The target was a bacterial ferredoxin.

Target sequence: MKYKKHVFICTNDKPAPKKCCGSEKGMELVEAFKASLTEKGLQKEIRAQRAGCLDTCAFGPSVVVYPEGIFYGKVTPEDVEEIVNEHLINDKPVDRLKLDF

Starting minibinder sequence: RHLILDRPNFLLVVEPPPPGIDPDNVRIIVAEYDPDPDPIATVMTVSRDRRVIERRVRRELRRLSEEDLQDILRLTYEWLDQ

Here is the predicted structure of the unmutated complex.
Amino acid sequence: MKYKKHVFICTNDKPAPKKCCGSEKGMELVEAFKASLTEKGLQKEIRAQRAGCLDTCAFGPSVVVYPEGIFYGKVTPEDVEEIVNEHLINDKPVDRLKLDF
Amino acid sequence: RHLILDRPNFLLVVEPPPPGIDPDNVRIIVAEYDPDPDPIATVMTVSRDRRVIERRVRRELRRLSEEDLQDILRLTYEWLDQ
């Protein structure tokens, strides 16, 4: 892969009554991931970007990390630094946030 | 399992949909490398019907070259045939 890891953050909005990740909450997470990666000088090795619906909106806000294909749910901006440090840098998924389908 | 392939201009992911979605669907993610600093990754959850897949891929990814579109379609069909 061009990047060591790809992080996709759901920014999908759906009209009520369907639950969705919400574009505002999703973009807050995108910005938090990008800020953390830039601060650490990793923006050329790890890419975080918004994505359309990942079909996990019931668990939103949701994030997926490739190449592992690991989904995280109910992610908050406070969780971002842990995901970056543990999973994105050290290859240790954050088990408390993992969606277990 | 999922297919994850690094192509010259994009990352391609092909995989089953998550639980709760009709398992006769396929998820296709195309993340382009070259757009401006905040591109959206295209996520398509579609029927495994090849005509439906081709129509959706061509509609959602019109900006890609014909070579890239055929690459996405060929690799998706190969994954479906496993």
């Amino acid at each position: 892969m061009k990047y060591k890891k790809h992080v996709f953050i759901c920014t999908n909005d759906k009209p009520a009554p369907k639950k969705c990740c919400g574009s505002e909450k999703g973009m807050e997470l995108v910005e938090a991931f990008k800020a953390s990666l830039t601060e650490k000088g990793l923006q050329k090795e790890i890419r975080a970007q918004r994505a359309g619906c990942l079909d996990t909106c019931a668990f939103g806000p949701s994030v997926v990390v490739y190449p592992e294909g690991i989904f995280y749910g109910k992610v908050t901006p406070e969780d971002v630094e842990e995901i970056v440090n543990e999973h994105l840098i050290n290859d240790k998924p954050v088990d408390r946030l993992k969606l277990d389908f | 399992r999922h297919l994850i392939l690094d192509r010259p201009n994009f990352l391609l992911v092909v995989e089953p949909p998550p639980p709760g979605i009709d398992p006769d669907n396929v998820r296709i993610i195309v993340a382009e490398y070259d757009p401006d600093p905040d591109p959206i990754a295209t996520v398509m959850t579609v029927s495994r019907d090849r005509r439906v897949i081709e129509r959706r891929v061509r509609r959602e990814l019109r900006r890609l070259s014909e070579e890239d579109l055929q690459d996405i379609l060929r690799l998706t069909y190969e994954w479906l045939d496993q």

The structures and every effect on binding described here came from prediction, so they are presumably sensible estimates, but none was measured.

The first variant combined L11F and L80V and was predicted to strengthen binding. Leu11, on the binder's second strand, had rested against the target's Met1 and His6. Phe11 kept these neighbors and also reached Phe8 and Tyr66, plausibly filling an aromatic patch more completely. Helical position 80 had no lasting contact with the target before or after, making Phe11 the likelier contributor, though the changes were not separated. This variant became the reference.

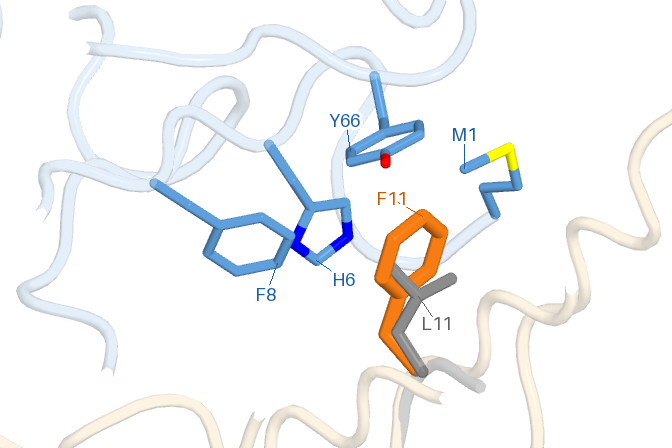
L11F beside the target's Met1, His6, Phe8 and Tyr66, with the old side chain gray, the new one orange and target residues blue. Here and below, any dashes link polar atoms that lie close in one sampled model; some don't hold up in repeat predictions, and the text doesn't count them.

Y33K was predicted to destabilize the complex. From a binder loop, Tyr33 had lain against the target's Lys2, Tyr3 and His6, whereas Lys33 only grazed Lys2 and Arg47. Neighboring binder residue Glu32 also lost its backbone hydrogen bond to Arg47. A flexible cation was probably a poor substitute for a broad ring among these basic residues, and Tyr33 stayed.

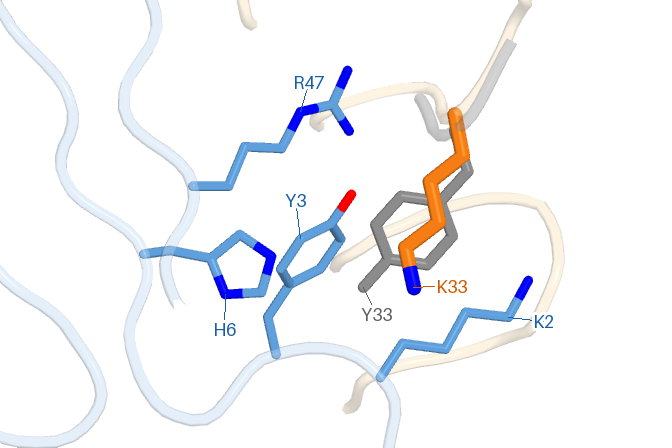
Y33K with the target's Lys2, Tyr3, His6 and Arg47.

Pairing I21W with A41Y gave a large predicted loss. The binder's loop residue Ile21 had leaned on the target's Asp55, which tryptophan hardly reached. Ala41, on the fourth strand, had sat against the target's Phe8, Gln49 and Ala51 while forming backbone hydrogen bonds with Arg50 and Gly52. Tyr41 touched Phe8, Ala51 and Leu54 but lost those bonds. Its bulk may have pried the backbones apart, although Trp21 could have shared responsibility.

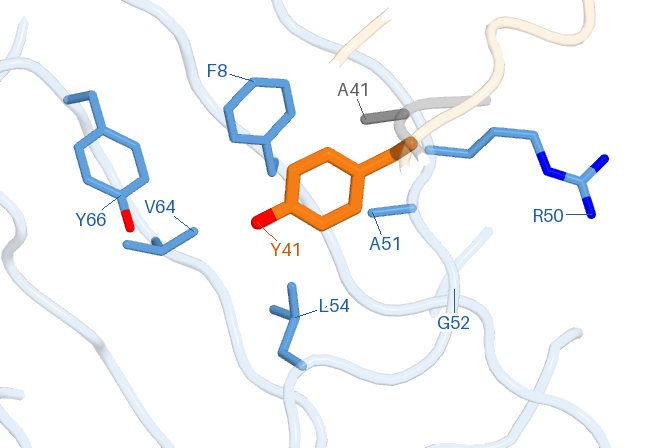
A41Y among the target's Phe8, Arg50, Ala51, Gly52, Leu54, Val64 and Tyr66.

E15N together with A41K was predicted to weaken binding greatly. Glu15, on the binder's second strand, had hydrogen-bonded to the target's Tyr66, while the shorter asparagine found no stable partner. Lys41 lost alanine's packing and backbone bonds and merely brushed the target's Cys53 and Asp55. The binder shifted on the target, perhaps because a long, charged side chain could not fit where alanine had been. Neither change was kept.

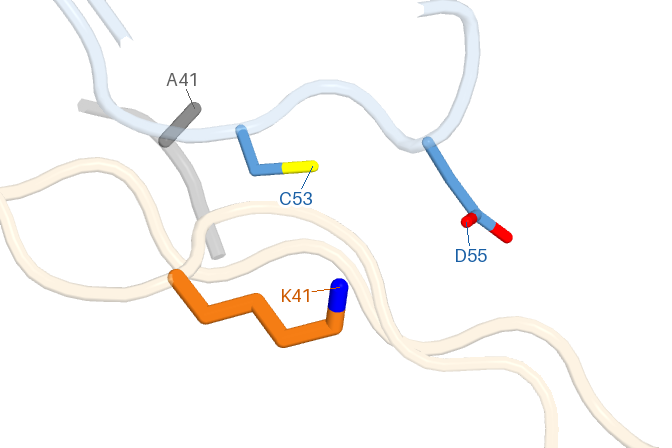
A41K near the target's Cys53 and Asp55, with the old binder overlaid on the new pose.

A predicted gain followed from P39R. Proline and arginine at this binder loop position made the same backbone hydrogen bond to the target's Gln49, so the local contacts did not explain the result. Farther away, the binder's His2 gained contacts with Tyr66 and Pro67, and its Arg27 settled against Leu54, while some packing by Glu15 and Val43 was lost. Removing proline may have let the loop adjust. Arg39 entered the reference.

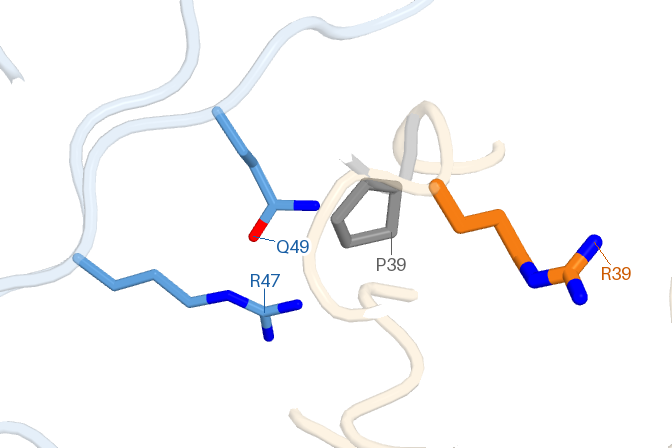
P39R with the target's Arg47 and Gln49.

The variant carrying R27Q and R48K was predicted to stabilize the complex. On the binder's third strand, Gln27 preserved arginine's hydrogen bond to the backbone of the target's Leu54 but gave up the packing against that residue. The binder's Val43 regained contact with Cys53. Loop position 48 had no persistent target contact as either residue. A compact, neutral donor may have suited position 27, but its contribution was not isolated. Both changes were carried forward.

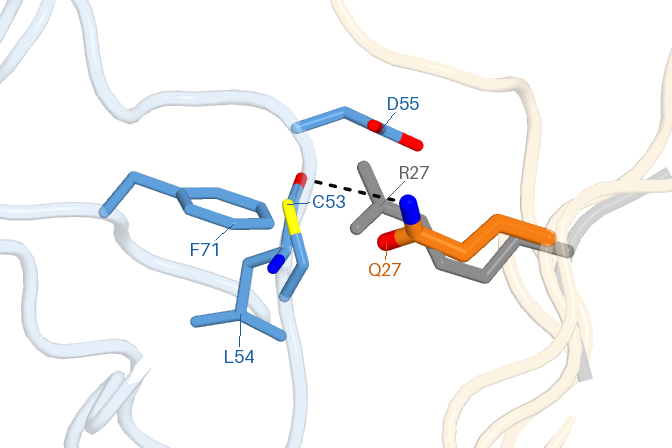
R27Q beside the target's Cys53, Leu54, Asp55 and Phe71.

With Q27L, binding was predicted to weaken. Leucine could not donate the side-chain hydrogen bond to the target's Leu54 backbone and made only glancing contact with Phe71. The binder's His2 and Pro18 also lost packing against Tyr66 and Asp55, respectively. Since arginine and glutamine had both supplied the bond, a donor seemed more useful here than a hydrophobic side chain. The reference retained Gln27.

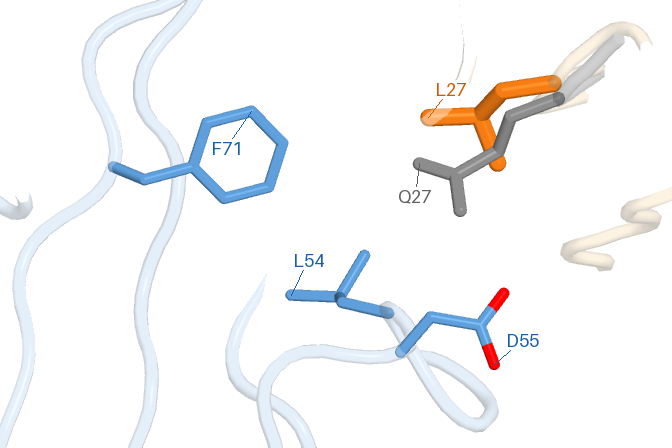
Q27L with the target's Leu54, Asp55 and Phe71.

E15Q was predicted to be advantageous. Glutamine kept the hydrogen bond to the target's Tyr66, though it no longer lay against the ring. Elsewhere, the binder's Gln27 gained a hydrogen bond to Asp55, and its Thr45 moved into packing contact with the same residue. Glutamine retains the reach that asparagine lacked, and shedding a negative charge may have eased the approach to the acidic Asp55. This variant became the reference.

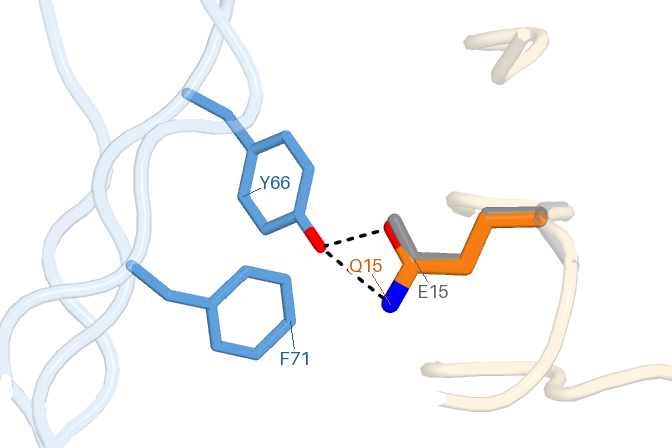
E15Q next to the target's Tyr66 and Phe71.

Combining F11L and I21T produced a predicted loss. Returning binder position 11 to leucine preserved contact with the target's His6 and Phe8 but gave up Met1 and Tyr66. Thr21 scarcely met Asp55, against which isoleucine had rested. Both smaller side chains covered less of the target, which probably outweighed new contacts elsewhere, although their effects could not be told apart. Phe11 and Ile21 remained.

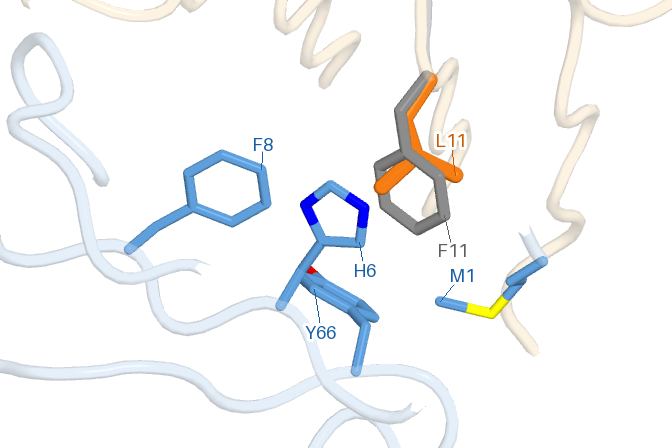
F11L with the target's Met1, His6, Phe8 and Tyr66.

R39K was predicted to be tolerated, with essentially no change. In the current reference, the binder's Arg39 only skimmed the target's Gln49 and Arg50, and lysine did the same. This suggested that the earlier gain had not depended on an interaction unique to arginine. The reference was left as it was.

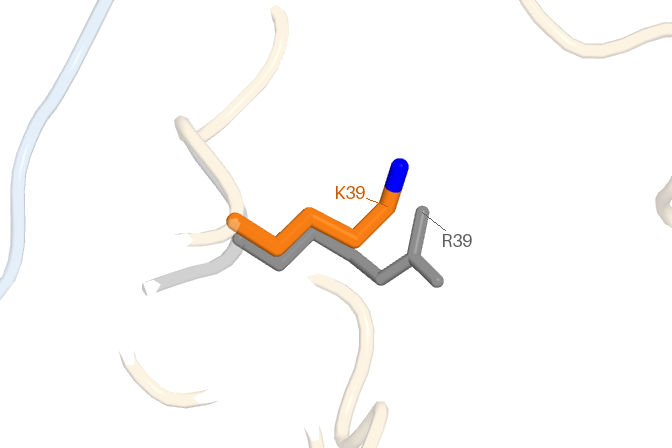
R39K, with no target residue close enough to be drawn.

For E32L, the predicted effect was neutral. This residue on the binder's third strand hydrogen-bonded to the target's Arg47 through its backbone, and leucine did so just as glutamate had. A main-chain bond can survive a very different side chain, which probably explained the tolerance. Glu32 was retained.

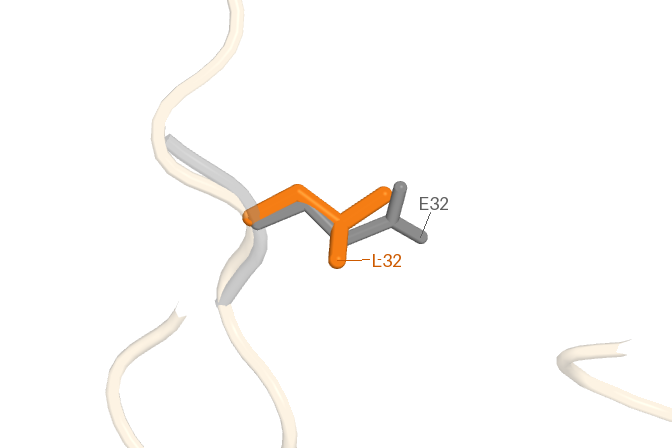
E32L, with no target residue near enough to appear.

D6T with E32K was predicted to be damaging. Asp6, on the binder's first strand, had touched the target's Met1 and hydrogen-bonded to the backbone of Lys2, whereas threonine made only faint contact with either. The binder's Phe11 also lost Met1, and its Ile40 lost Gly52. Lys32 kept the backbone bond to Arg47. The loss of Asp6 therefore seemed the likelier cause, though a new positive charge near Arg47 could have contributed. The pair was dropped.

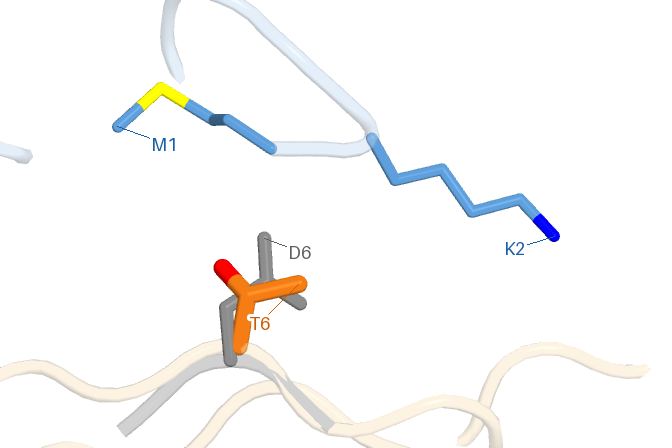
D6T beside the target's Met1 and Lys2.

On its own, T45I was predicted to destabilize the complex severely. Thr45, on the binder's fourth strand, had nestled against the target's Asp55 and hydrogen-bonded to it. Isoleucine, also branched but without a hydroxyl, held no lasting contact. The binder's Pro18 lost Asp55 and Thr56, while its Thr42 picked up Phe8, Gln49 and Ala51, suggesting that the strand had rearranged. The hydroxyl appeared to anchor this edge of the interface, and Thr45 stayed.

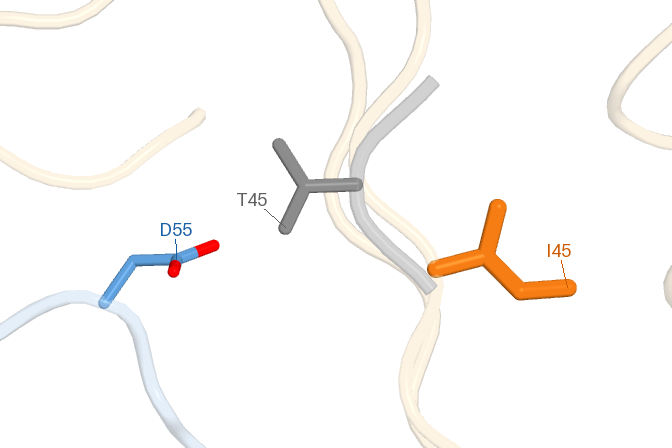
T45I with the target's Asp55.

P37T left predicted binding about the same. The binder's Pro37 had been only marginally in touch with the target's Lys34, and threonine had no regular partner. This loop position apparently offered little to lose, and the change was not adopted.

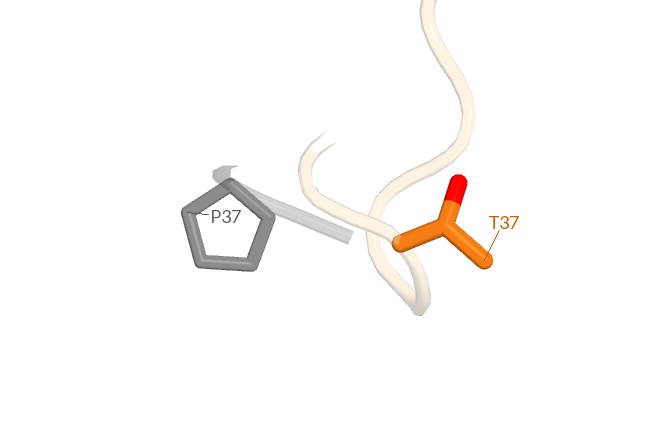
P37T, with the old binder overlaid on the new pose and no target residue close enough to be drawn.

A large predicted loss came with I40R and A41M. In the binder's loop, Arg40 kept isoleucine's contacts with the target's Arg50, Ala51 and Gly52, but placed a positive charge close to Arg50. Met41 still met Phe8 and Ala51 and added Gln49, yet of alanine's backbone bonds it kept only the one to Arg50. The binder's Val43 came away from Gly52, Cys53 and Leu54. Repulsion and crowding may both have loosened the strand, and neither change was kept.

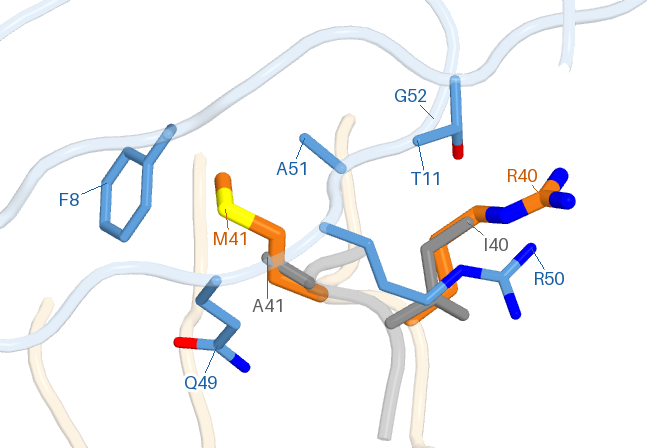
I40R and A41M among the target's Phe8, Thr11, Gln49, Arg50, Ala51 and Gly52.

F11M was predicted to weaken binding. Methionine at this binder position still reached the target's Met1, His6 and Tyr66 but lost Phe8. Like leucine, it covered only part of the patch, supporting the inference that a flat aromatic ring fitted best. Phe11 was retained.

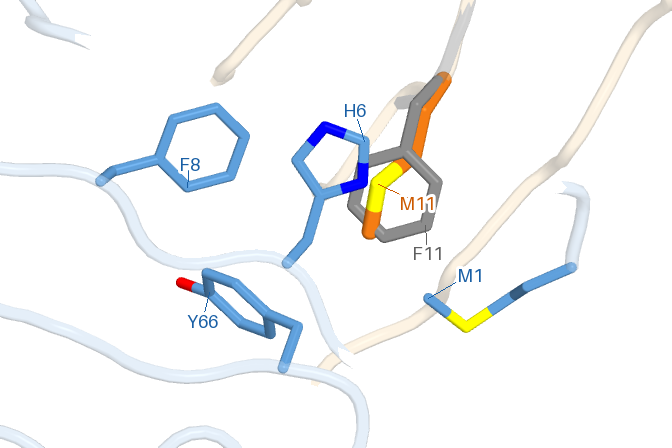
F11M with the target's Met1, His6, Phe8 and Tyr66.

The best design overall was the reference established by E15Q, carrying L11F, E15Q, R27Q, P39R, R48K and L80V. It was predicted to bind far more strongly than the starting design, and its interface was modelled with confidence.

Final sequence: RHLILDRPNFFLVVQPPPPGIDPDNVQIIVAEYDPDPDRIATVMTVSKDRRVIERRVRRELRRLSEEDLQDILRLTYEWVDQ

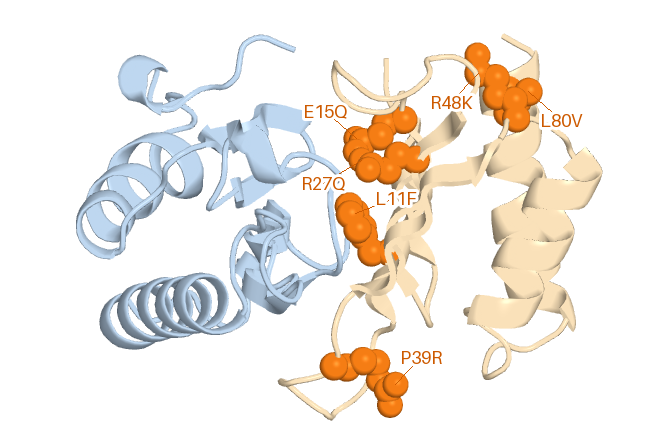
The whole final complex, with the target pale blue, the binder pale orange and side chains that differ from the start as orange spheres.

For this ferredoxin, the predictions favored a binder whose strands covered the patch around the target's Phe8 and Tyr66. Binder position 11 did best with an aromatic ring spanning those residues, Met1 and His6, flanked by the untested hydrophobic contacts of Val13, Ile29 and Ala31. Tyr33 was preferred to lysine against the target's Lys2, Tyr3 and His6. A small residue at binder position 41 appeared to allow backbone pairing with the target's Arg50 and Gly52, with Ile40 and Val43 packed alongside. Every variant that enlarged Ala41 fared far worse, although each carried a second change.

Around this core, the predictions favored well-placed polar groups on the binder: a hydroxyl at 45 for the target's Asp55, glutamine at 27 for Asp55 and the Leu54 backbone, and glutamine at 15 for Tyr66. Less certainly, they favored keeping the binder's Asp6 against the Lys2 backbone and its Ile21 against Asp55. Binder positions 32, 37 and 39 allowed some substitution. The changes to avoid were hydrophobic replacements for the donors at 27 and 45, loss of the rings at 11 and 33, and probably bulk at 41 or a positive charge at 40 beside the target's Arg50.